A tyrosine just short of the C-terminus stands out at this site, on a strand among leucines, isoleucines and methionines. It belongs to the target, a DUF192 domain-containing protein from unclassified Bacillota, possibly represented here by a single domain. The binder is a nanobody. All structures and outcomes come from computational prediction, with nothing measured at the bench.

Target sequence: MIWSTLVKPYPLNIFLIDDRGLEYLVATKVMIATKEQDRMNGLIGIEELPSYYGMLLYPCNAIHMRGVKFPIDVVYMDMNMQVVRVVRHINPGLTDEGHKNAYYTLELPADTIGFNPISMRMVYK

Starting nanobody: DVQLQASGGGSVQAGGSLRLSCVASQNISSFNAMGWYRQVPGSQRERVALIIFGVPEYAGSVEGRFTISRDNAKNSIYLQMNNLKPEDSAVYYCRAGNYGSYWGQGTQVTVSS

Here is the predicted structure of the unmutated complex.
């Protein structure tokens, strides 16, 4: 994998947790993009995103796939880490308008989200 | 409604060290974002250091010299500043919350040649 030109992945376990407290693990290695240039670059320059890898963008409420070479799942979360929108399997070259209340965006390999995550909350360990 | 109180500023010679502290009025263990910003008169505040989801990040100009940390038991966020340079002189502000919703008052850092 070629990470020398991108934000390095950090070992961080990301779960989505439902209102009953059940945890769904979605990532174990996470790139965290908080600087404007890193958010704009996103996943550009990566050939694939391995299982349980992700990119967490902050602040971020919308994405585009211009220059990204593979499909992803996108999870938009508000200030409280609550999921407000999910887009599954968005293909290269598309854009998504996101959600007006989103502040955090989590990008995952396509088809990682196999459940309805709306109103679940992101937690990390 | 969360109050953040920053302290630890002062005057120091170039090459010296200072430690800034920021004490929150409530438990910080649930905060996902904590950081330090600085501002010189006439400029916008710039982010110096950030802990987000437990991961520290630094501005390039301070990397290797500054260390951000937190102590949940003391509801405190720290900035250890080593090998200070005159260009580090600024008012330093702490910021915290899930999106950094709360700001502390500034503490002045002055580094002499």
């Amino acid at each position: 994998m070629i990470w020398s030109t991108l934000v390095k992945p950090y070992p961080l376990n990301i779960f989505l947790i439902d209102d009953r407290g059940l945890e769904y693990l979605v990532a174990t290695k996470v790139m965290i993009a908080t600087k404007e240039q890193d958010r704009m670059n996103g996943l550009i320059g990566i050939e694939e995103l391995p299982s349980y890898y992700g990119m967490l963008l902050y602040p971020c409420n919308a994405i585009h796939m211009r220059g990204v070479k593979f499909p992803i799942d996108v999870v938009y979360m508000d200030m409280n880490m609550q999921v407000v929108r999910v887009v599954r399997h968005i293909n290269p070259g598309l854009t998504d308008e996101g959600h007006k209340n989103a502040y955090y965006t989590l990008e995952l390999p396509a088809d990682t989200i196999g459940f309805n995550p709306i109103s679940m909350r992101m937690v990390y360990k | 409604d969360v109050q953040l109180q920053a302290s630890g500023g002062g005057s120091v010679q170039a090459g010296g060290s200072l430690r800034l502290s920021c004490v929150a009025s409530q438990n910080i263990s649930s905060f996902n974002a904590m950081g330090w910003y600085r501002q010189v008169p006439g400029s916008q505040r710039e982010r110096v250091a950030l802990i987000i989801f437990g991961v520290p990040e630094y501005a390039g100009s301070v990397e290797g010299r500054f260390t951000i940390s937190r102590d949940n038991a003391k509801n405190s966020i720290y900035l250890q500043m080593n090998n200070l340079k005159p260009e580090d002189s600024a008012v330093y502000y702490c910021r915290a919350g899930n999106y950094g919703s709360y700001w502390g008052q500034g503490t002045q850092v002055t580094v002499s040649s």

Numbering runs sequentially along each chain, without an antibody scheme. That tyrosine is target Y124, and the binder's N32, in CDR1, hydrogen-bonds to it. From CDR2, F53 lies against the same tyrosine, with L50, I52 and V55 making further nonpolar contacts. Binder R47 and E57 hydrogen-bond to target T34, while N98 and Y99 supply the CDR3 contacts. This design is the first running best.

## Trial 1: S30A

With S30A, predicted binding holds roughly steady. The binder's S30, in CDR1, has no consistent contact with the target, so its hydroxyl probably contributes little. The alanine variant cannot be placed reliably, which limits that interpretation, and the swap is not kept.

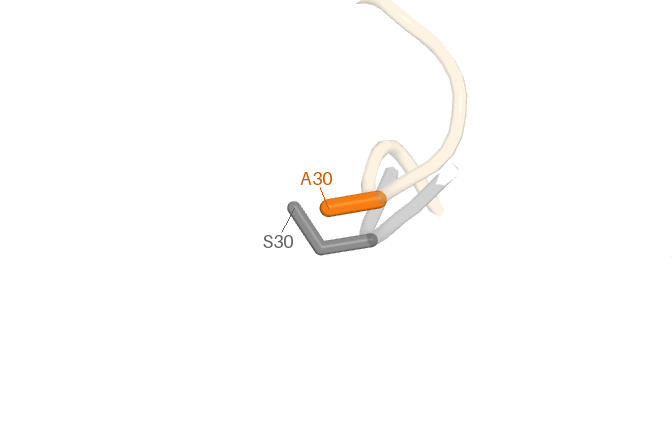
Binder swap S30A, with the old side chain gray and the new one orange; target residues, blue in these close-ups, are too distant to be drawn here. Here and below, any dashes link polar atoms that lie close in one sampled model; the discussion ignores those that don't recur across predictions.

## Trial 2: I52L

The modeled complex suggests that I52L, versus the running best, loosens binding. In CDR2, the binder's I52 rests against target T34 and Y58. Leucine is the same size but branches farther from the backbone, so shape may matter here as well as hydrophobicity. Its own placement is uncertain, and I52 stays.

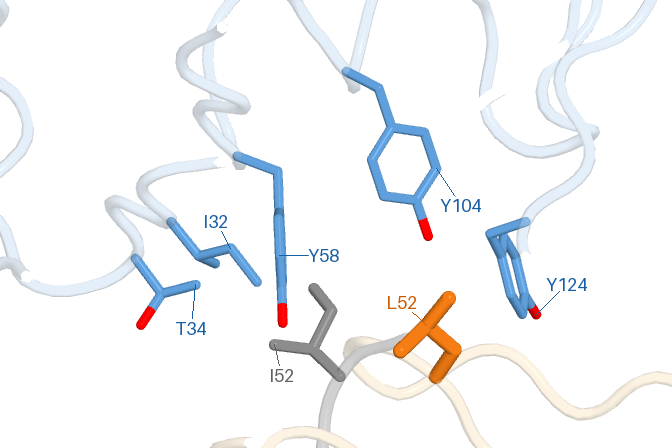
Binder swap I52L, with target I32, T34, Y58, Y104 and Y124.

## Trial 3: Y58L

Introduce Y58L into the binder's CDR2 and what you get is essentially no shift in predicted binding. The tyrosine only grazes target K35, and leucine does the same. The ring and hydroxyl seem dispensable at this edge of the interface, but with nothing gained, the tyrosine remains.

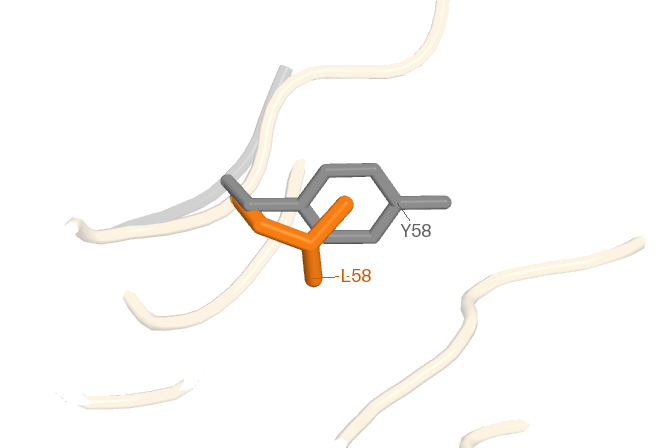
Binder swap Y58L, with no target residue near enough to draw.

## Trial 4: V55W

The predicted grip of the V55W variant on the target loosens. The binder's V55 sits against target Y10 and I32, a nonpolar strand surface that suits a compact side chain. An indole is plausibly too bulky for it, although the variant's pose is too uncertain to establish a clash. Valine stays.

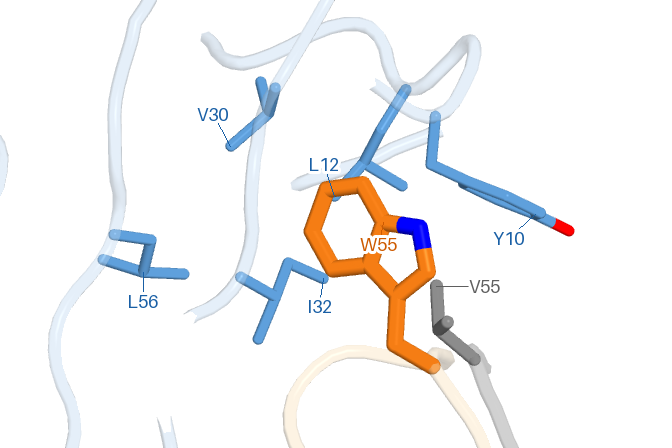
Binder swap V55W laid onto the earlier design's pose, with target Y10, L12, V30, I32 and L56.

## Trial 5: F53Y

Carrying F53Y, the binder forms a modeled interaction weaker than that of the running best. Its F53 nestles among target L56, M81, Y104, M122 and Y124. Tyrosine lengthens the side chain with a hydroxyl, which would be costly to bury there without a partner. No dependable pose is available to check that inference, and the swap is dropped.

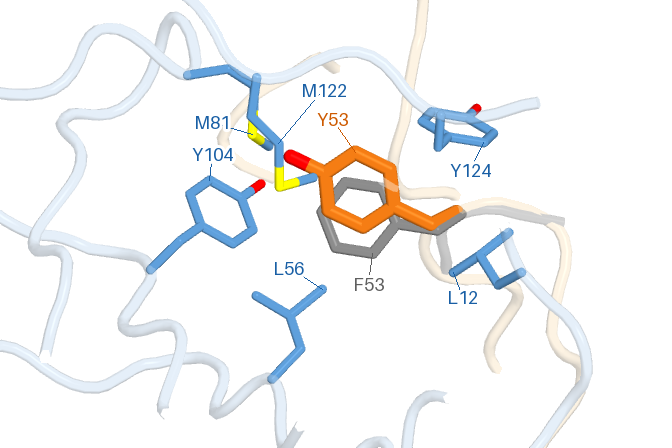
Binder swap F53Y laid onto the earlier design's pose, with target L12, L56, M81, Y104, M122 and Y124.

## Trial 6: L50V

With L50V, predicted binding weakens. The binder's L50, in CDR2, leans on target T34, and the shorter valine may fail to reach it or may support the neighboring binder residues less well. The variant's position on the target is unresolved, so we cannot choose between these readings. Leucine stays.

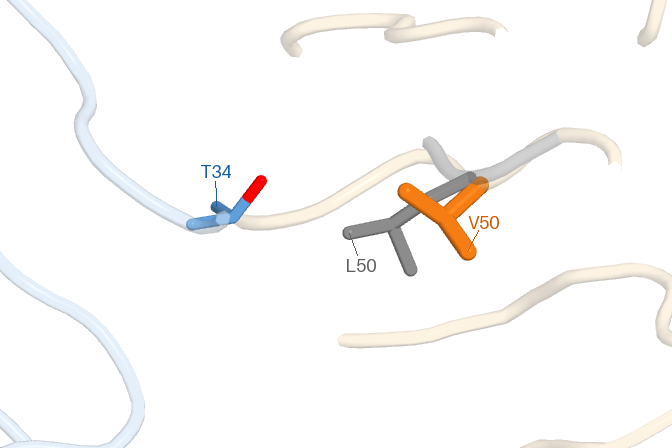
Binder swap L50V laid onto the earlier design's pose, with target T34.

## Trial 7: Y99W

The modeled complex suggests that Y99W loosens binding relative to the running best. In CDR3, the binder's Y99 lies against target Y58, P59, M79 and Y103, and its backbone hydrogen-bonds to that Y58. A larger ring system may crowd this spot, though the tryptophan variant has no trustworthy placement. It is set aside.

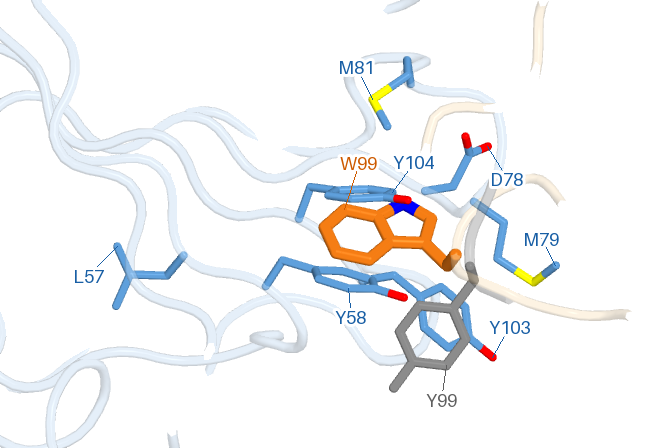
Binder swap Y99W laid onto the earlier design's pose, with target residues including Y58, M79, Y103 and Y104.

## Trial 8: F31L

Introduce F31L and the prediction shows no real shift in binding. The binder's F31, in CDR1, just brushes target Y124, while leucine makes no lasting contact. Elsewhere, binder N98 loses its backbone hydrogen bond to target Y104, and binder Y99 lets go of target Y58. The contacts do not explain why those losses cost so little. F31 remains.

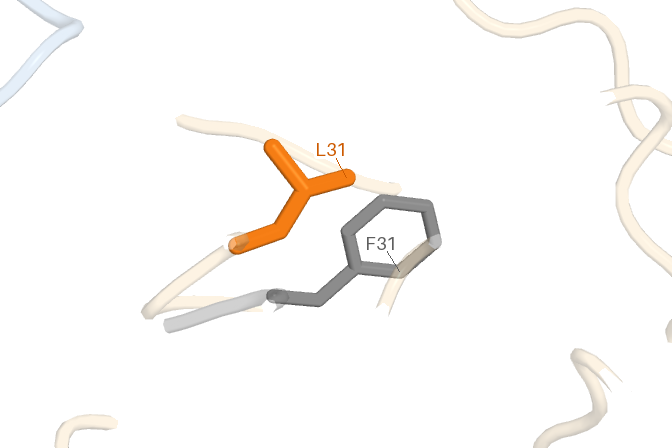
Binder swap F31L, with no target residue near enough to draw.

## Trial 9: Y58W

The modeled grip of the Y58W variant loosens. The binder's Y58 hardly reaches target K35, and leucine was tolerated in its place, so lost contact is an unlikely cause. The larger indole might disturb the binder's own surface, but the pose is uncertain and the result remains unexplained. The swap is not kept.

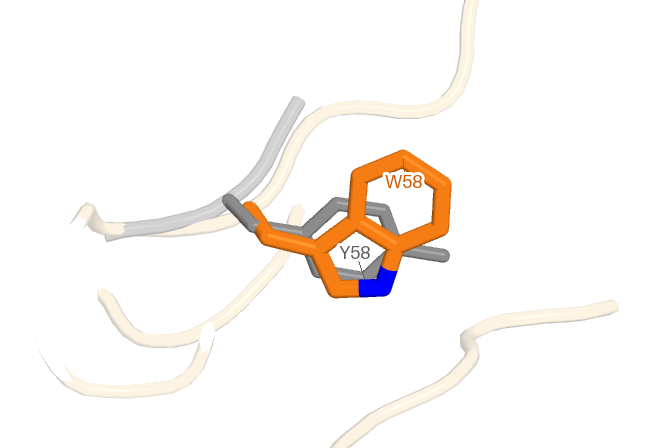
Binder swap Y58W laid onto the earlier design's pose, with no target residue near enough to draw.

## Trial 10: Y99G

Carrying Y99G, the binder forms a predicted interaction stronger than that of the running best. Glycine gives up the ring's contacts with target Y58, P59, M79 and Y103, and the backbone hydrogen bond moves from target Y58 to Y103. Binder N32 also loses touch with target M81.

Taken with the tryptophan result, this suggests that bulk at position 99 hinders CDR3, and that a small, flexible residue lets the backbone settle more comfortably. Y99G is carried forward in the new running best.

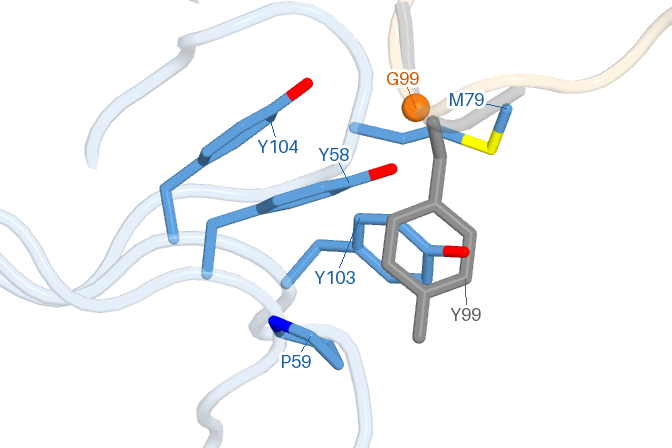
Binder swap Y99G, with target Y58, P59, M79, Y103 and Y104.

## Trial 11: G97I

With G97I, predicted binding weakens sharply. The binder's G97 makes no consistent target contact, but glycine can allow a tight fit or a backbone turn that a beta-branched residue cannot. Either could matter in CDR3, though the variant cannot be positioned well enough to tell. Glycine stays.

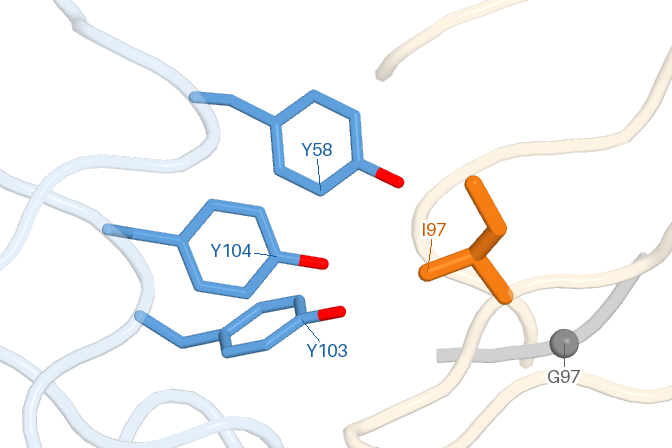
Binder swap G97I laid onto the earlier design's pose, with target Y58, Y103 and Y104.

## Trial 12: F53L

The modeled complex suggests that F53L, versus the running best, tightens binding substantially. The phenylalanine, by now also touching target I32, gives way to a leucine that keeps target I32, L56 and Y124, adds L12, and leaves M81, Y104 and M122. Binder N32 comes against target M81 and Y104 and hydrogen-bonds to the M79 backbone. Meanwhile, binder I52 loses target T34, and binder G99 loses its bond to target Y103.

Since tyrosine was unfavorable, the likely reading is that a smaller aliphatic side chain seats better in this hollow and lets CDR1 approach. F53L joins Y99G in the running best.

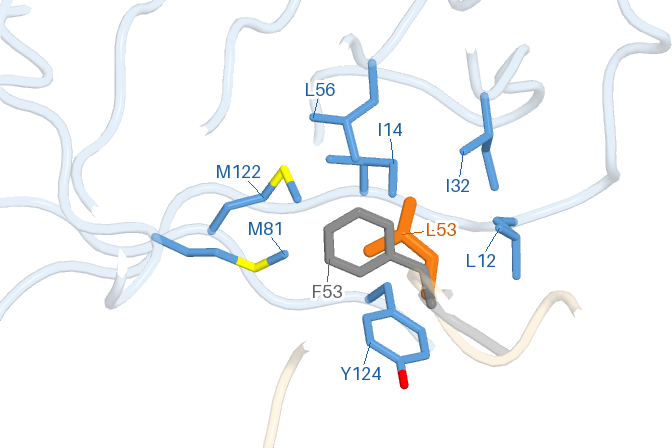
Binder swap F53L, with target L12, I14, I32, L56, M81, M122 and Y124.

## Trial 13: G100D

Introduce G100D and what you get is a steep decline in predicted binding. The binder's G100 skims target Y58, while aspartate only skims target Y103. Binder L53 trades target I32 for M81, and hydrogen bonds disappear between the binder's G54 backbone and target Y124, and between binder N98 and target N80. An unpartnered charge or a stiffer CDR3 may be displacing the binder. G100 stays.

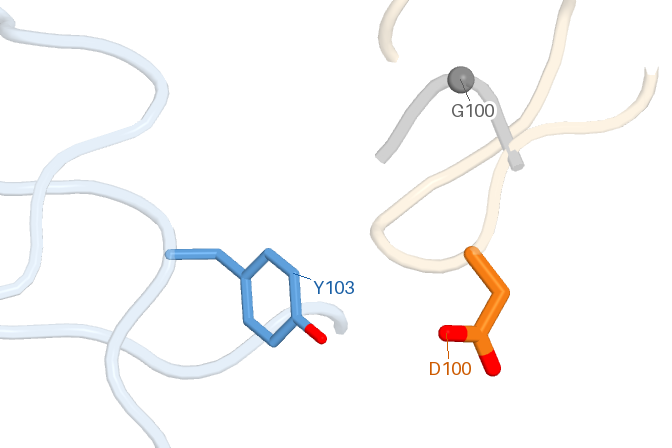
Binder swap G100D, with the old binder laid onto the new pose and target Y103 drawn.

## Trial 14: Y58P

The computed grip of the Y58P variant loosens. In the running best, the backbone of binder Y58 hydrogen-bonds to target K35, and proline preserves that bond. However, binder R47 loses its hydrogen bond to target T34, binder G54 loses its bond to target Y124, and binder L53 slides from target I32 to M81. Leucine was tolerated earlier, so proline's backbone constraint is a likelier cause than the missing aromatic ring. The swap is dropped.

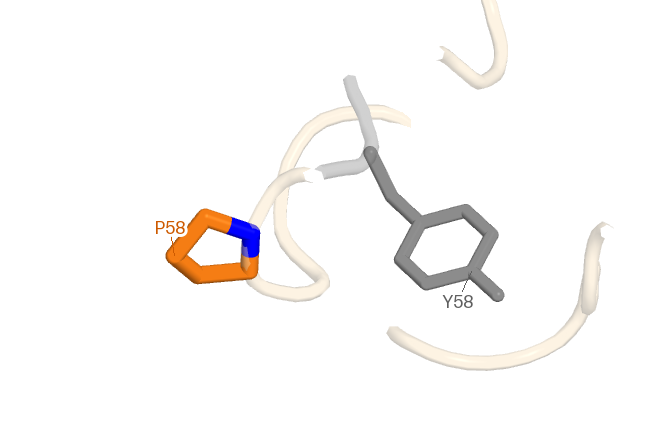
Binder swap Y58P, with the old binder laid onto the new pose and no target residue near enough to draw.

## Trial 15: L53I

Carrying L53I, the binder forms a predicted interaction that roughly matches that of the running best. Isoleucine retains leucine's contacts with target L12, I32, L56 and Y124 and adds M81 and M122, while the binder's G54 backbone loses its bond to target Y124. The hollow appears to accept either branching pattern at this size. L53 remains.

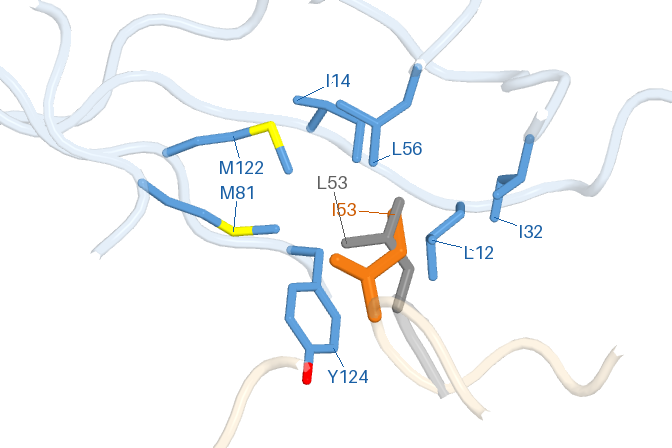
Binder swap L53I, with target L12, I14, I32, L56, M81, M122 and Y124.

## Trial 16: V55I

With V55I, modeled binding holds about steady. Isoleucine at this CDR2 position touches target Y10 and I32 just as valine does. There seems to be room for an extra carbon, though not for a tryptophan, and the carbon finds no new partner. V55 stays.

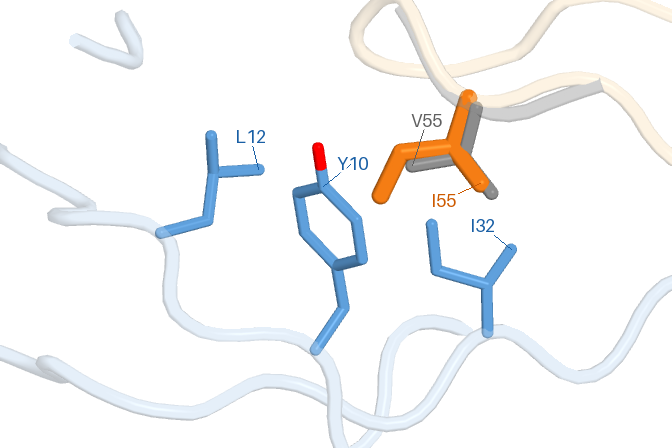
Binder swap V55I, with target Y10, L12 and I32.

## Trial 17: N98V

The modeled complex suggests that N98V leaves binding much as it is in the running best. The binder's N98 hydrogen-bonds to target N80, whereas valine simply rests against it. Binder N32 releases target Y104 and the M79 backbone and settles against target Y124. These hydrogen bonds appear replaceable, perhaps because water competes for them, but the exchange brings no gain and N98 stays.

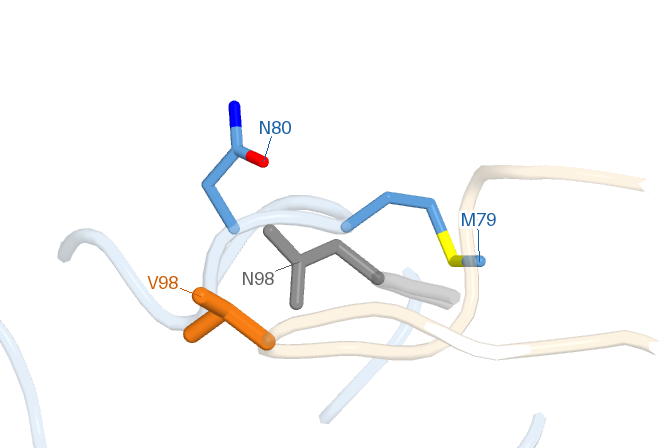
Binder swap N98V, with target M79 and N80.

## Trial 18: E57P

Introduce E57P and the result is a large decline in predicted binding. The binder's E57, in CDR2, hydrogen-bonds to target T34. Proline removes both the carboxylate and the backbone NH while restricting the chain's shape. Any of these could be responsible, and there is no reliable pose to separate them. Glutamate stays.

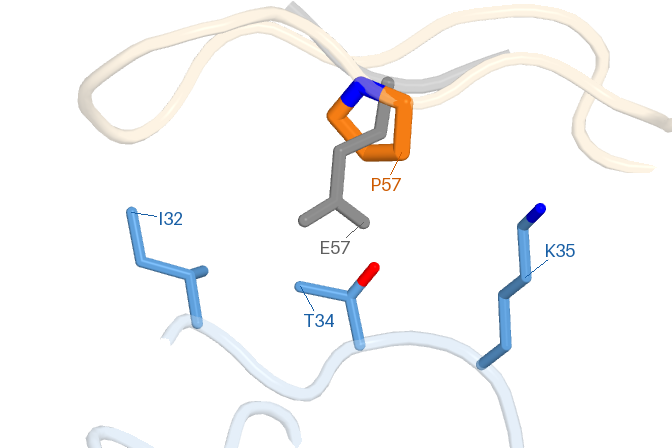
Binder swap E57P laid onto the earlier design's pose, with target I32, T34 and K35.

## Trial 19: N32I

The predicted grip of the N32I variant tightens. The binder's N32 touches target M81 and Y104 and hydrogen-bonds to Y104 and the M79 backbone. Isoleucine instead lies against target M81, M122 and Y124, a greasy surface that probably suits it better than an amide.

Elsewhere, binder I52 gains target T34 and L56. Hydrogen bonds from binder R47, N98 and G99 to target T34, N80 and Y58, respectively, are lost, and R47 comes near the like-charged target R39. The added nonpolar contact seems to outweigh these costs, and N32I is kept.

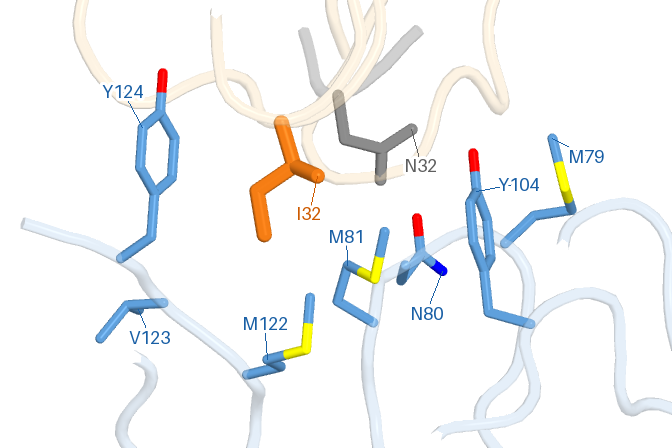
Binder swap N32I, with target M79, N80, M81, Y104, M122, V123 and Y124.

## The overall best design

The best design combines Y99G, F53L and N32I. It is predicted to bind far better than the starting nanobody, and its interface is modeled with confidence.

Final nanobody: DVQLQASGGGSVQAGGSLRLSCVASQNISSFIAMGWYRQVPGSQRERVALIILGVPEYAGSVEGRFTISRDNAKNSIYLQMNNLKPEDSAVYYCRAGNGGSYWGQGTQVTVSS

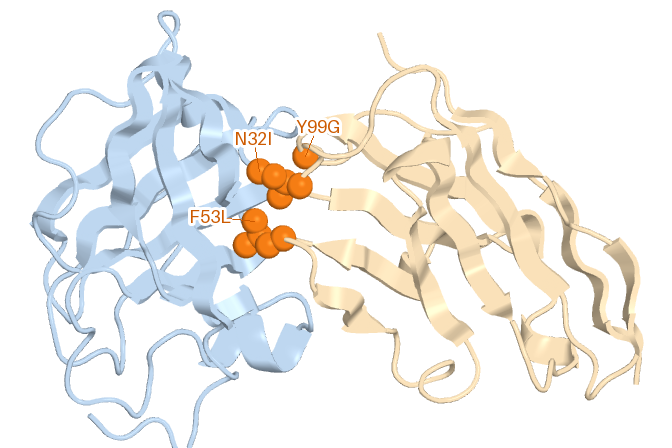
The whole final complex, with the target pale blue, the binder pale orange and the side chains that differ from the start as orange spheres.

## What this target wants

The predictions favor medium-sized aliphatic side chains against the target's hydrophobic strands. Binder position 53 takes leucine or isoleucine, with leucine finally sitting among target L12, I14, I32, L56 and Y124. Beside it, the binder's I32 covers target M81, M122 and Y124. Binder position 55 suits valine or isoleucine against target Y10 and I32, while binder L50 and I52 are best left in place over target T34 and Y58.

Polar contacts surround this core in the final model. Binder E57 hydrogen-bonds to target T34, and binder R47 to its backbone. Binder Y37 and R95 bond to target Y58, binder S101 to target N80, and binder E63 forms a salt bridge with target K35. Of these binder residues, only E57 was varied, so the others' contributions are untested. In CDR3, the predictions favor glycine at 97, 99 and 100, with the G99 backbone bonding to target M79 and Y104.

The modeled results argue against aromatic rings at binder positions 53 and 99, tryptophan at 55 or 58, proline at 57 or 58, isoleucine at 97 and aspartate at 100. Across the run, they favor a well-fitted nonpolar core and a compact CDR3 over added bulk.